Biochemist: The target is the growth inhibitor PemK from Eubacteriales.

Target sequence: MMNFSQGDIIKISNLKDAMLVVSKNEFIKKTGVFHVCPLLENYAEGPLHIKVRGVKDTSGTAICEQLKLIDPSARSCKRIDRVPYHMIMNVSDAIQGIFEYD

Starting minibinder: MSEERLLYYRMLLRRARRRLLAHLSEGGSREGAFEAFERSVKNMPGAAAHFDRDELRRIFERAAQ

Here is the predicted structure of the unmutated complex.
Amino acid sequence: MMNFSQGDIIKISNLKDAMLVVSKNEFIKKTGVFHVCPLLENYAEGPLHIKVRGVKDTSGTAICEQLKLIDPSARSCKRIDRVPYHMIMNVSDAIQGIFEYD
Amino acid sequence: MSEERLLYYRMLLRRARRRLLAHLSEGGSREGAFEAFERSVKNMPGAAAHFDRDELRRIFERAAQ
């Protein structure tokens, strides 16, 4: 399991929150990096705060405005769960809203 | 409309447009695309709470223009 994929829930060394990988797989493959949103527990749902649950029951709210770039060659990352595809649709659509033209 | 509802509306408009285009490119019908769109909204409870089926139909039809 050398590569990470969209929908993976990961732990990154020295960061307390679990992170959701949101970048599409082609981007990750071509660039070697990916974007994540932190998953916070007990956070209210909203248009930029998307509730998710992994297949192994890791749950949280993806905080879409806290989008960050991770280079897994520079930081230790470990996959702990993954979410179903429809949850990625929800998160991706929320992230896209941040970057709409005014 | 409330700000939260407006943000969900804009999100759903983008989803509907994308769902329609993908579904038609695969040989599907326009009505089939709407049904897939509606199902996908039901998987987002926060958004689903703001719009009934008739409102989702209107969003979908606007996206198709």

Structural biologist: All structures and binding outcomes here are predicted from modelled interfaces rather than measured.

Biochemist: The starting design is our template. In its first helix, Glu4 and Leu7 both rest against target Pro47. I claim that Glu4 to Leu with Leu7 to Ile makes a better binder. Agree or disagree?

Structural biologist: Disagree; predicted binding is worse. The mutant cannot be placed reliably on the target, and neither mutation can be blamed alone.

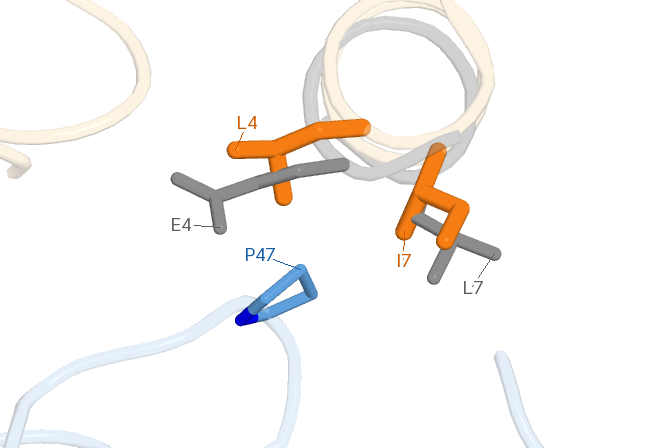
Glu4 to Leu and Leu7 to Ile beside target Pro47, with old side chains gray, new ones orange and target residues blue. Each close-up shows one of several predicted models, with close polar atoms joined by dashes; the description keeps to bonds found in a majority of the models.

Biochemist: Met11, in the same helix, touches target Pro47, Asp93 and Ala94. What's the outcome of Met11 to His?

Structural biologist: A predicted reduction, with no dependable binding geometry. Polar, rigid histidine probably fits this patch less well than flexible, hydrophobic methionine.

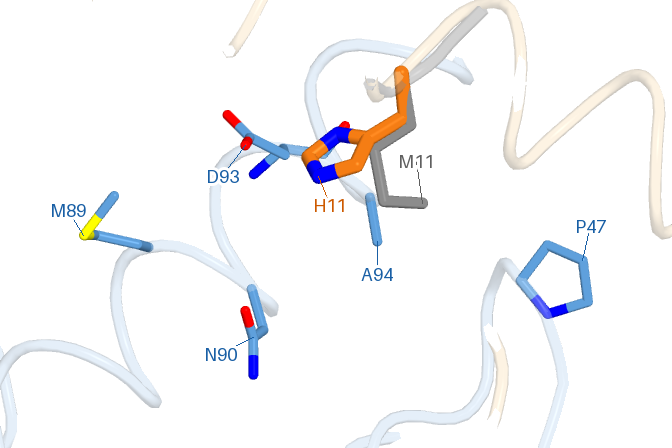
Met11 to His, overlaid on the template's pose, with target Pro47, Asp93 and Ala94.

Biochemist: Binder Arg10 only grazes target Glu100. Does Arg10 to Pro give better affinity?

Structural biologist: No, poorer predicted affinity, and the placement is uncertain. Proline lacks a backbone amide hydrogen and may distort the first helix.

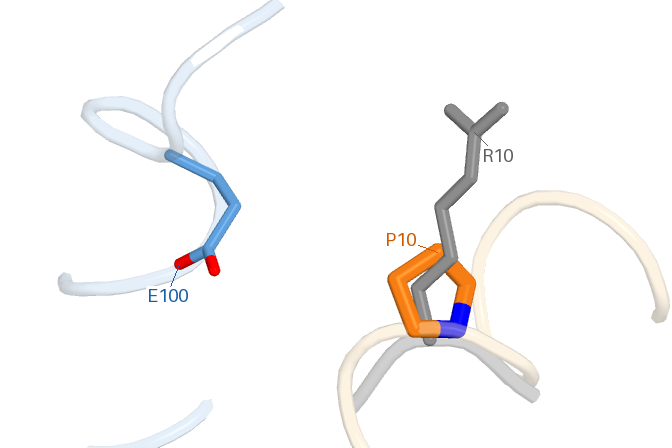
Arg10 to Pro near target Glu100.

Biochemist: Further along, Arg14 hydrogen-bonds to the target's Asp93 backbone, touches Gln96 and forms a salt bridge with Glu100. Does Arg14 to Ser reduce affinity?

Structural biologist: Yes, computed affinity falls. The new contacts are unclear, but serine presumably lacks the reach and charge for those interactions.

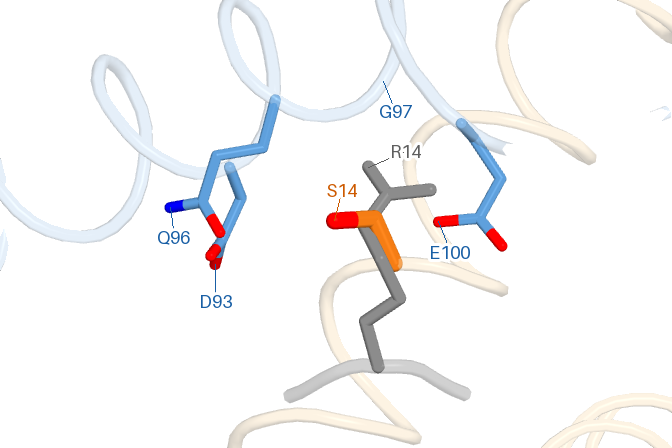
Arg14 to Ser with target Asp93, Gln96 and Glu100.

Biochemist: Met44, in a binder loop, lies against target Asn90. Would you agree that Met44 to Ser improves on the template?

Structural biologist: I disagree; it is expected to bind worse. No clear arrangement emerges, though small, polar serine may give up useful packing.

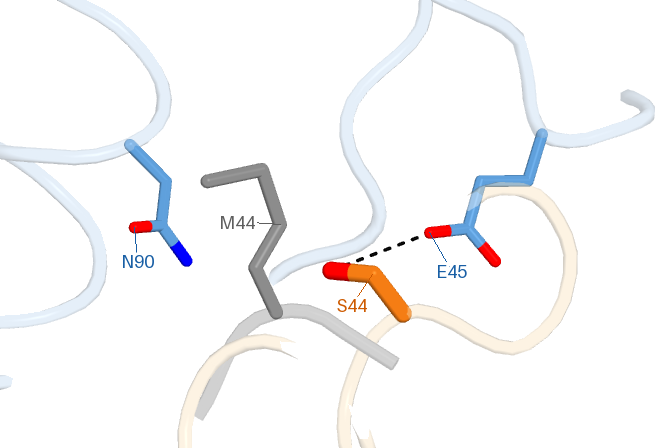
Met44 to Ser with target Glu45 and Asn90.

Biochemist: First-helix Arg15 touches target Met89, hydrogen-bonds to its backbone and to Asn90, and pairs with the charge of Asp93. Ser40, in the binder's second helix, brushes Met89 and Asn90. What comes of Arg15 to Ala with Ser40 to Thr?

Structural biologist: A reduction in predicted binding, without a trustworthy pose. Losing arginine's polar network is a plausible cause, but the threonine could contribute.

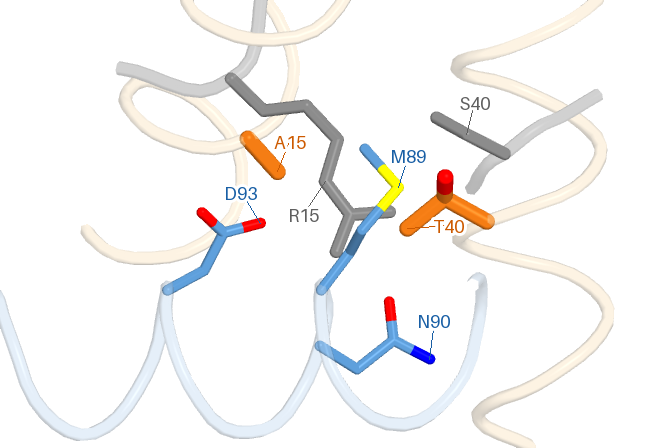
Arg15 to Ala and Ser40 to Thr with target Met89, Asn90 and Asp93.

Biochemist: First-helix Tyr8 leans on the target loop at Gly46 and Pro47. Does Tyr8 to Phe give better affinity when paired with Ser40 to Ala, near target Met89 and Asn90?

Structural biologist: No, modelled affinity is poorer, and the interface is unresolved. Both mutations remove a hydroxyl, and either loss might matter.

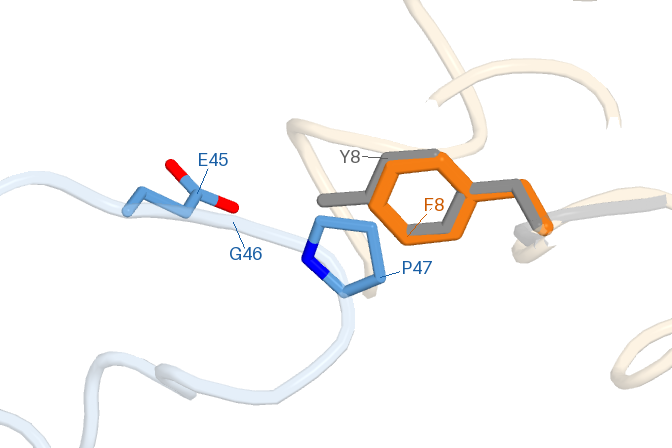
Tyr8 to Phe, overlaid on the template's pose, with target Glu45, Gly46 and Pro47.

Biochemist: Arg15 engages target Met89, Asn90 and Asp93, and binder Met44 also meets Asn90. Does Arg15 to Ala with Met44 to Ile reduce affinity?

Structural biologist: Yes, by prediction, and the mutant has no settled position. Both mutants lacking Arg15 fare worse, which suggests it matters, although neither isolates it.

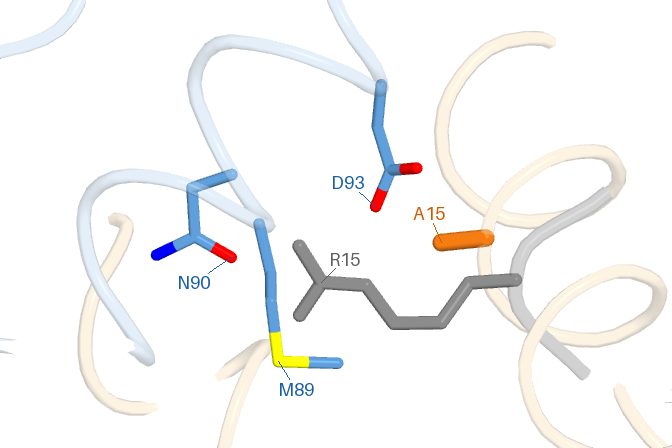
Arg15 to Ala with target Met89, Asn90 and Asp93.

Biochemist: Take Met44 to Phe alone, at that loop contact with target Asn90. I claim it binds better. Agree or disagree?

Structural biologist: Agree; predicted binding is far better, and this becomes the template. Phe44 keeps the Asn90 contact and also reaches Ile50 on a target strand. Its ring probably buries more hydrophobic surface there.

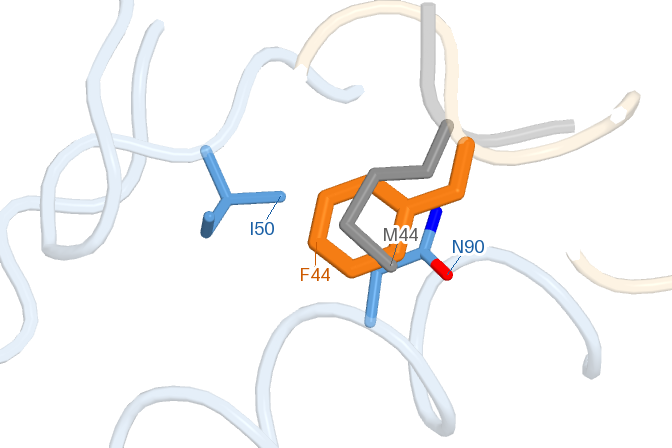
Met44 to Phe with target Ile50 and Asn90.

Biochemist: With Phe44 touching target Ile50 and Asn90, what's the outcome of Phe44 to Asn?

Structural biologist: A large predicted reduction. Asn44 retains Asn90 but loses Ile50. Binder Arg14 also loses its contact with target Gln96, and Arg15 its packing and backbone hydrogen bond with target Met89. The ring may therefore help seat the first helix too.

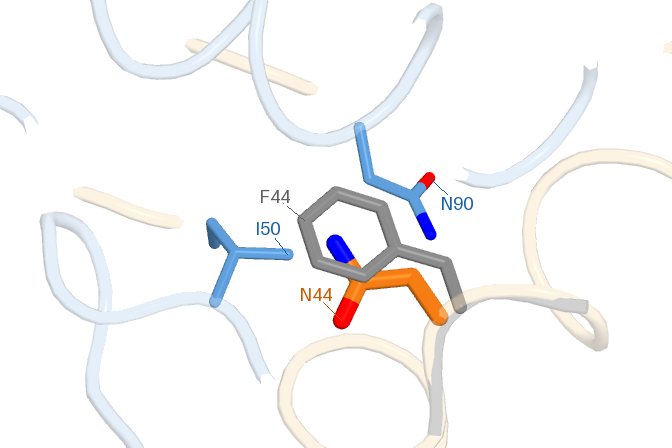
Phe44 to Asn with target Ile50 and Asn90.

Biochemist: In this template, Met11 touches target Asp93 and Ala94. Does Met11 to His give better affinity here?

Structural biologist: No, far poorer computed affinity, with no reliable placement. Phe44 apparently cannot compensate for histidine at this site.

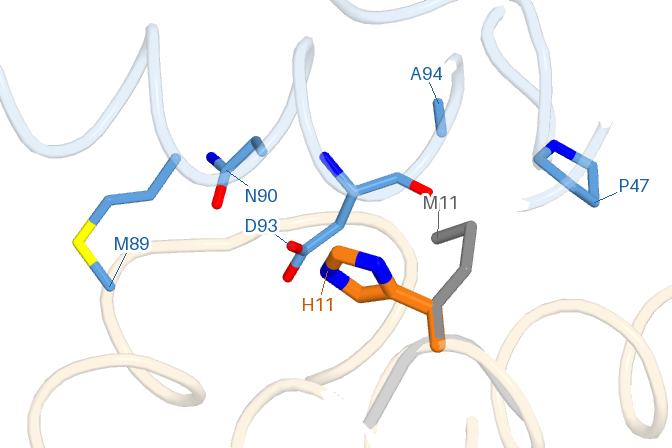
Met11 to His, overlaid on the template's pose, with target Pro47, Asp93 and Ala94.

Biochemist: Binder Glu4 still sits against target Pro47. Does Glu4 to Leu by itself reduce affinity?

Structural biologist: Yes, predicted affinity drops sharply. Leu4 also touches Pro47, so the contacts don't explain it. Perhaps the negative charge matters.

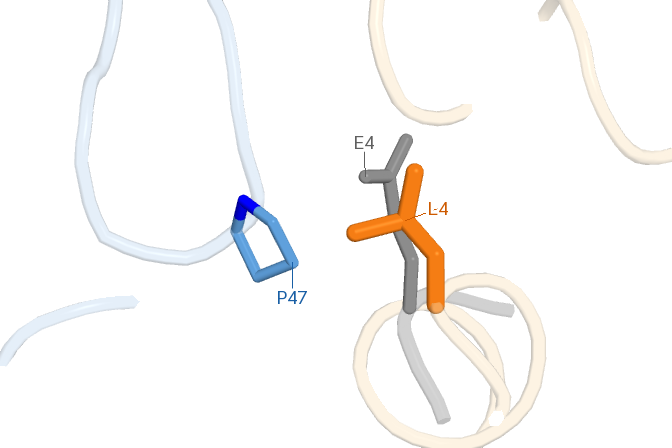
Glu4 to Leu beside target Pro47.

Biochemist: Met11 meets target Asp93 and Ala94, while Arg14 engages target Asp93, Gln96 and Glu100. Suppose I say Met11 to Trp with Arg14 to Gln binds better?

Structural biologist: I'd disagree; it is predicted to bind far worse, and its contacts are uncertain. Tryptophan may crowd the site and glutamine cannot form the salt bridge, but their effects can't be separated.

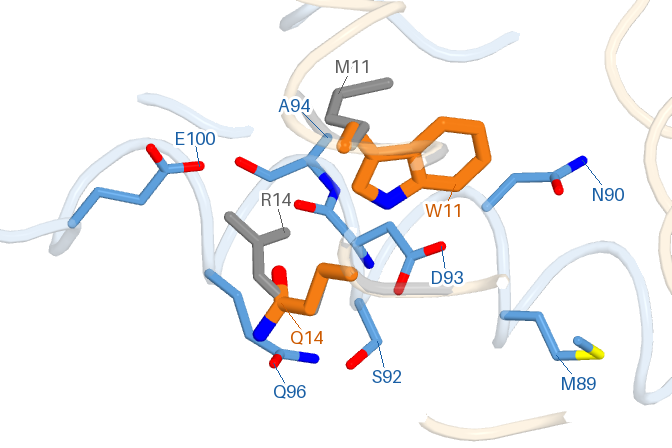
Met11 to Trp and Arg14 to Gln, overlaid on the template's pose, with target Asp93, Ala94, Gln96 and Glu100.

Biochemist: Glu4 touches target Pro47, while its neighbor Arg5 has no consistent target partner. What's the outcome of Glu4 to Asp with Arg5 to Lys?

Structural biologist: A predicted improvement, so both join the template. Asp4 still touches Pro47 and Lys5 gains no lasting contact, leaving the gain unexplained. Both charges are preserved, and either mutation could be responsible.

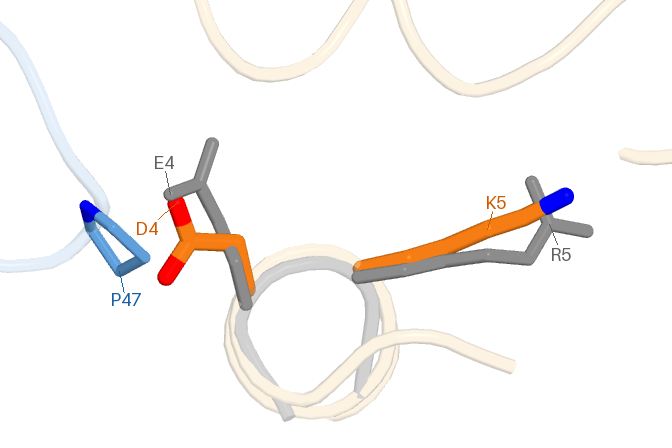
Glu4 to Asp and Arg5 to Lys with target Pro47.

Biochemist: Met11 now contacts target Pro47, Asp93 and Ala94, and Phe44 contacts target Ile50 and Asn90. Does Met11 to Arg with Phe44 to Tyr give better affinity?

Structural biologist: No, expected affinity is far poorer, with no convincing bound arrangement. Burying either a charge or a hydroxyl at these packing sites could be costly.

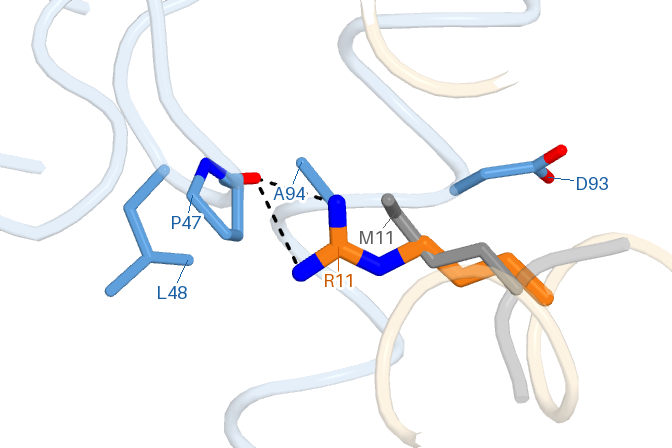
Met11 to Arg with target Pro47, Leu48, Asp93 and Ala94.

Biochemist: First-helix Arg19 touches target Met89. Second-helix Asn43 rests on target His86 and hydrogen-bonds through its own backbone to target Asn90. Does Arg19 to Val with Asn43 to Arg reduce affinity?

Structural biologist: No, it raises predicted affinity, and both enter the template. Val19 has no persistent target contact, while Arg43 keeps both of asparagine's interactions. The longer side chain might cover His86 better, but the contacts don't show which mutation helps.

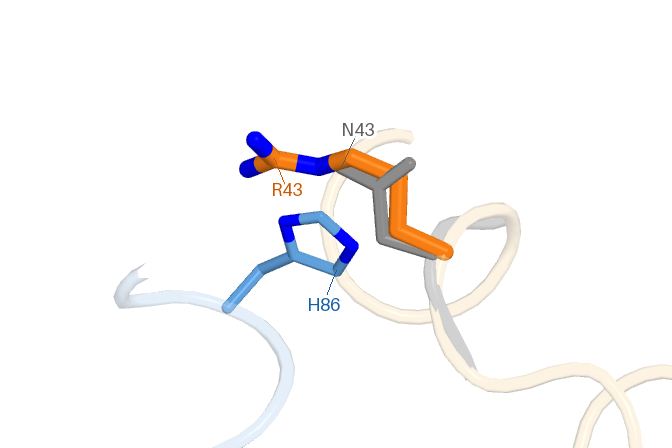
Asn43 to Arg beside target His86.

Biochemist: Which design is best overall?

Structural biologist: That template, carrying Asp4, Lys5, Val19, Arg43 and Phe44. It is predicted to bind far better than the starting design, with a confidently modelled interface.

Its sequence: MSEDKLLYYRMLLRRARRVLLAHLSEGGSREGAFEAFERSVKRFPGAAAHFDRDELRRIFERAAQ

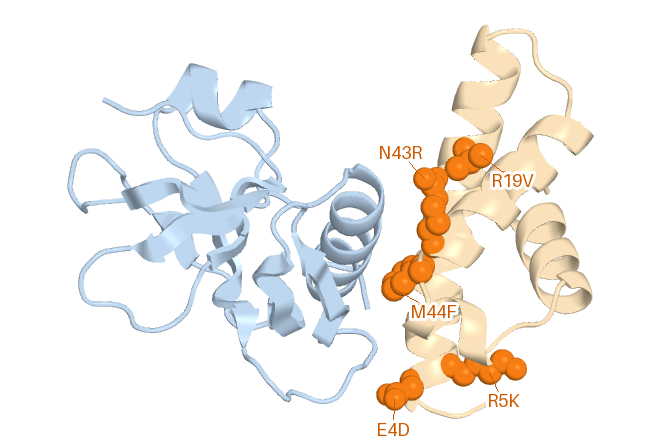
The final complex, with the target pale blue, the binder pale orange and side chains that differ from the start as orange spheres.

Biochemist: So what does this target want from a binder?

Structural biologist: The predictions favor a hydrophobic aromatic ring at binder position 44, reaching target Ile50 and Asn90; phenylalanine there gives the clearest gain. Along the first helix, they favor flexible, nonpolar Met11 against target Pro47, Asp93 and Ala94, and long, positive Arg14 and Arg15 pairing with target Glu100 and Asp93, respectively. Position 4 seems to suit an acidic residue.

The final model also has Leu7 and Tyr8 against target Pro47, Tyr8 hydrogen-bonded to the target's Gly46 backbone, and Arg43 against target His86, though these positions change only in double mutants. Hydrogen bonds from Arg18 to target Gln96 and from the binder's own Gly46 backbone to target Glu45 remain untested.

The predictions argue against proline within the first helix, leucine at 4, histidine at 11, serine at 14 and small polar residues at 44. With less certainty, because other mutations accompany them, they also disfavor tryptophan or arginine at 11 and alanine at 15.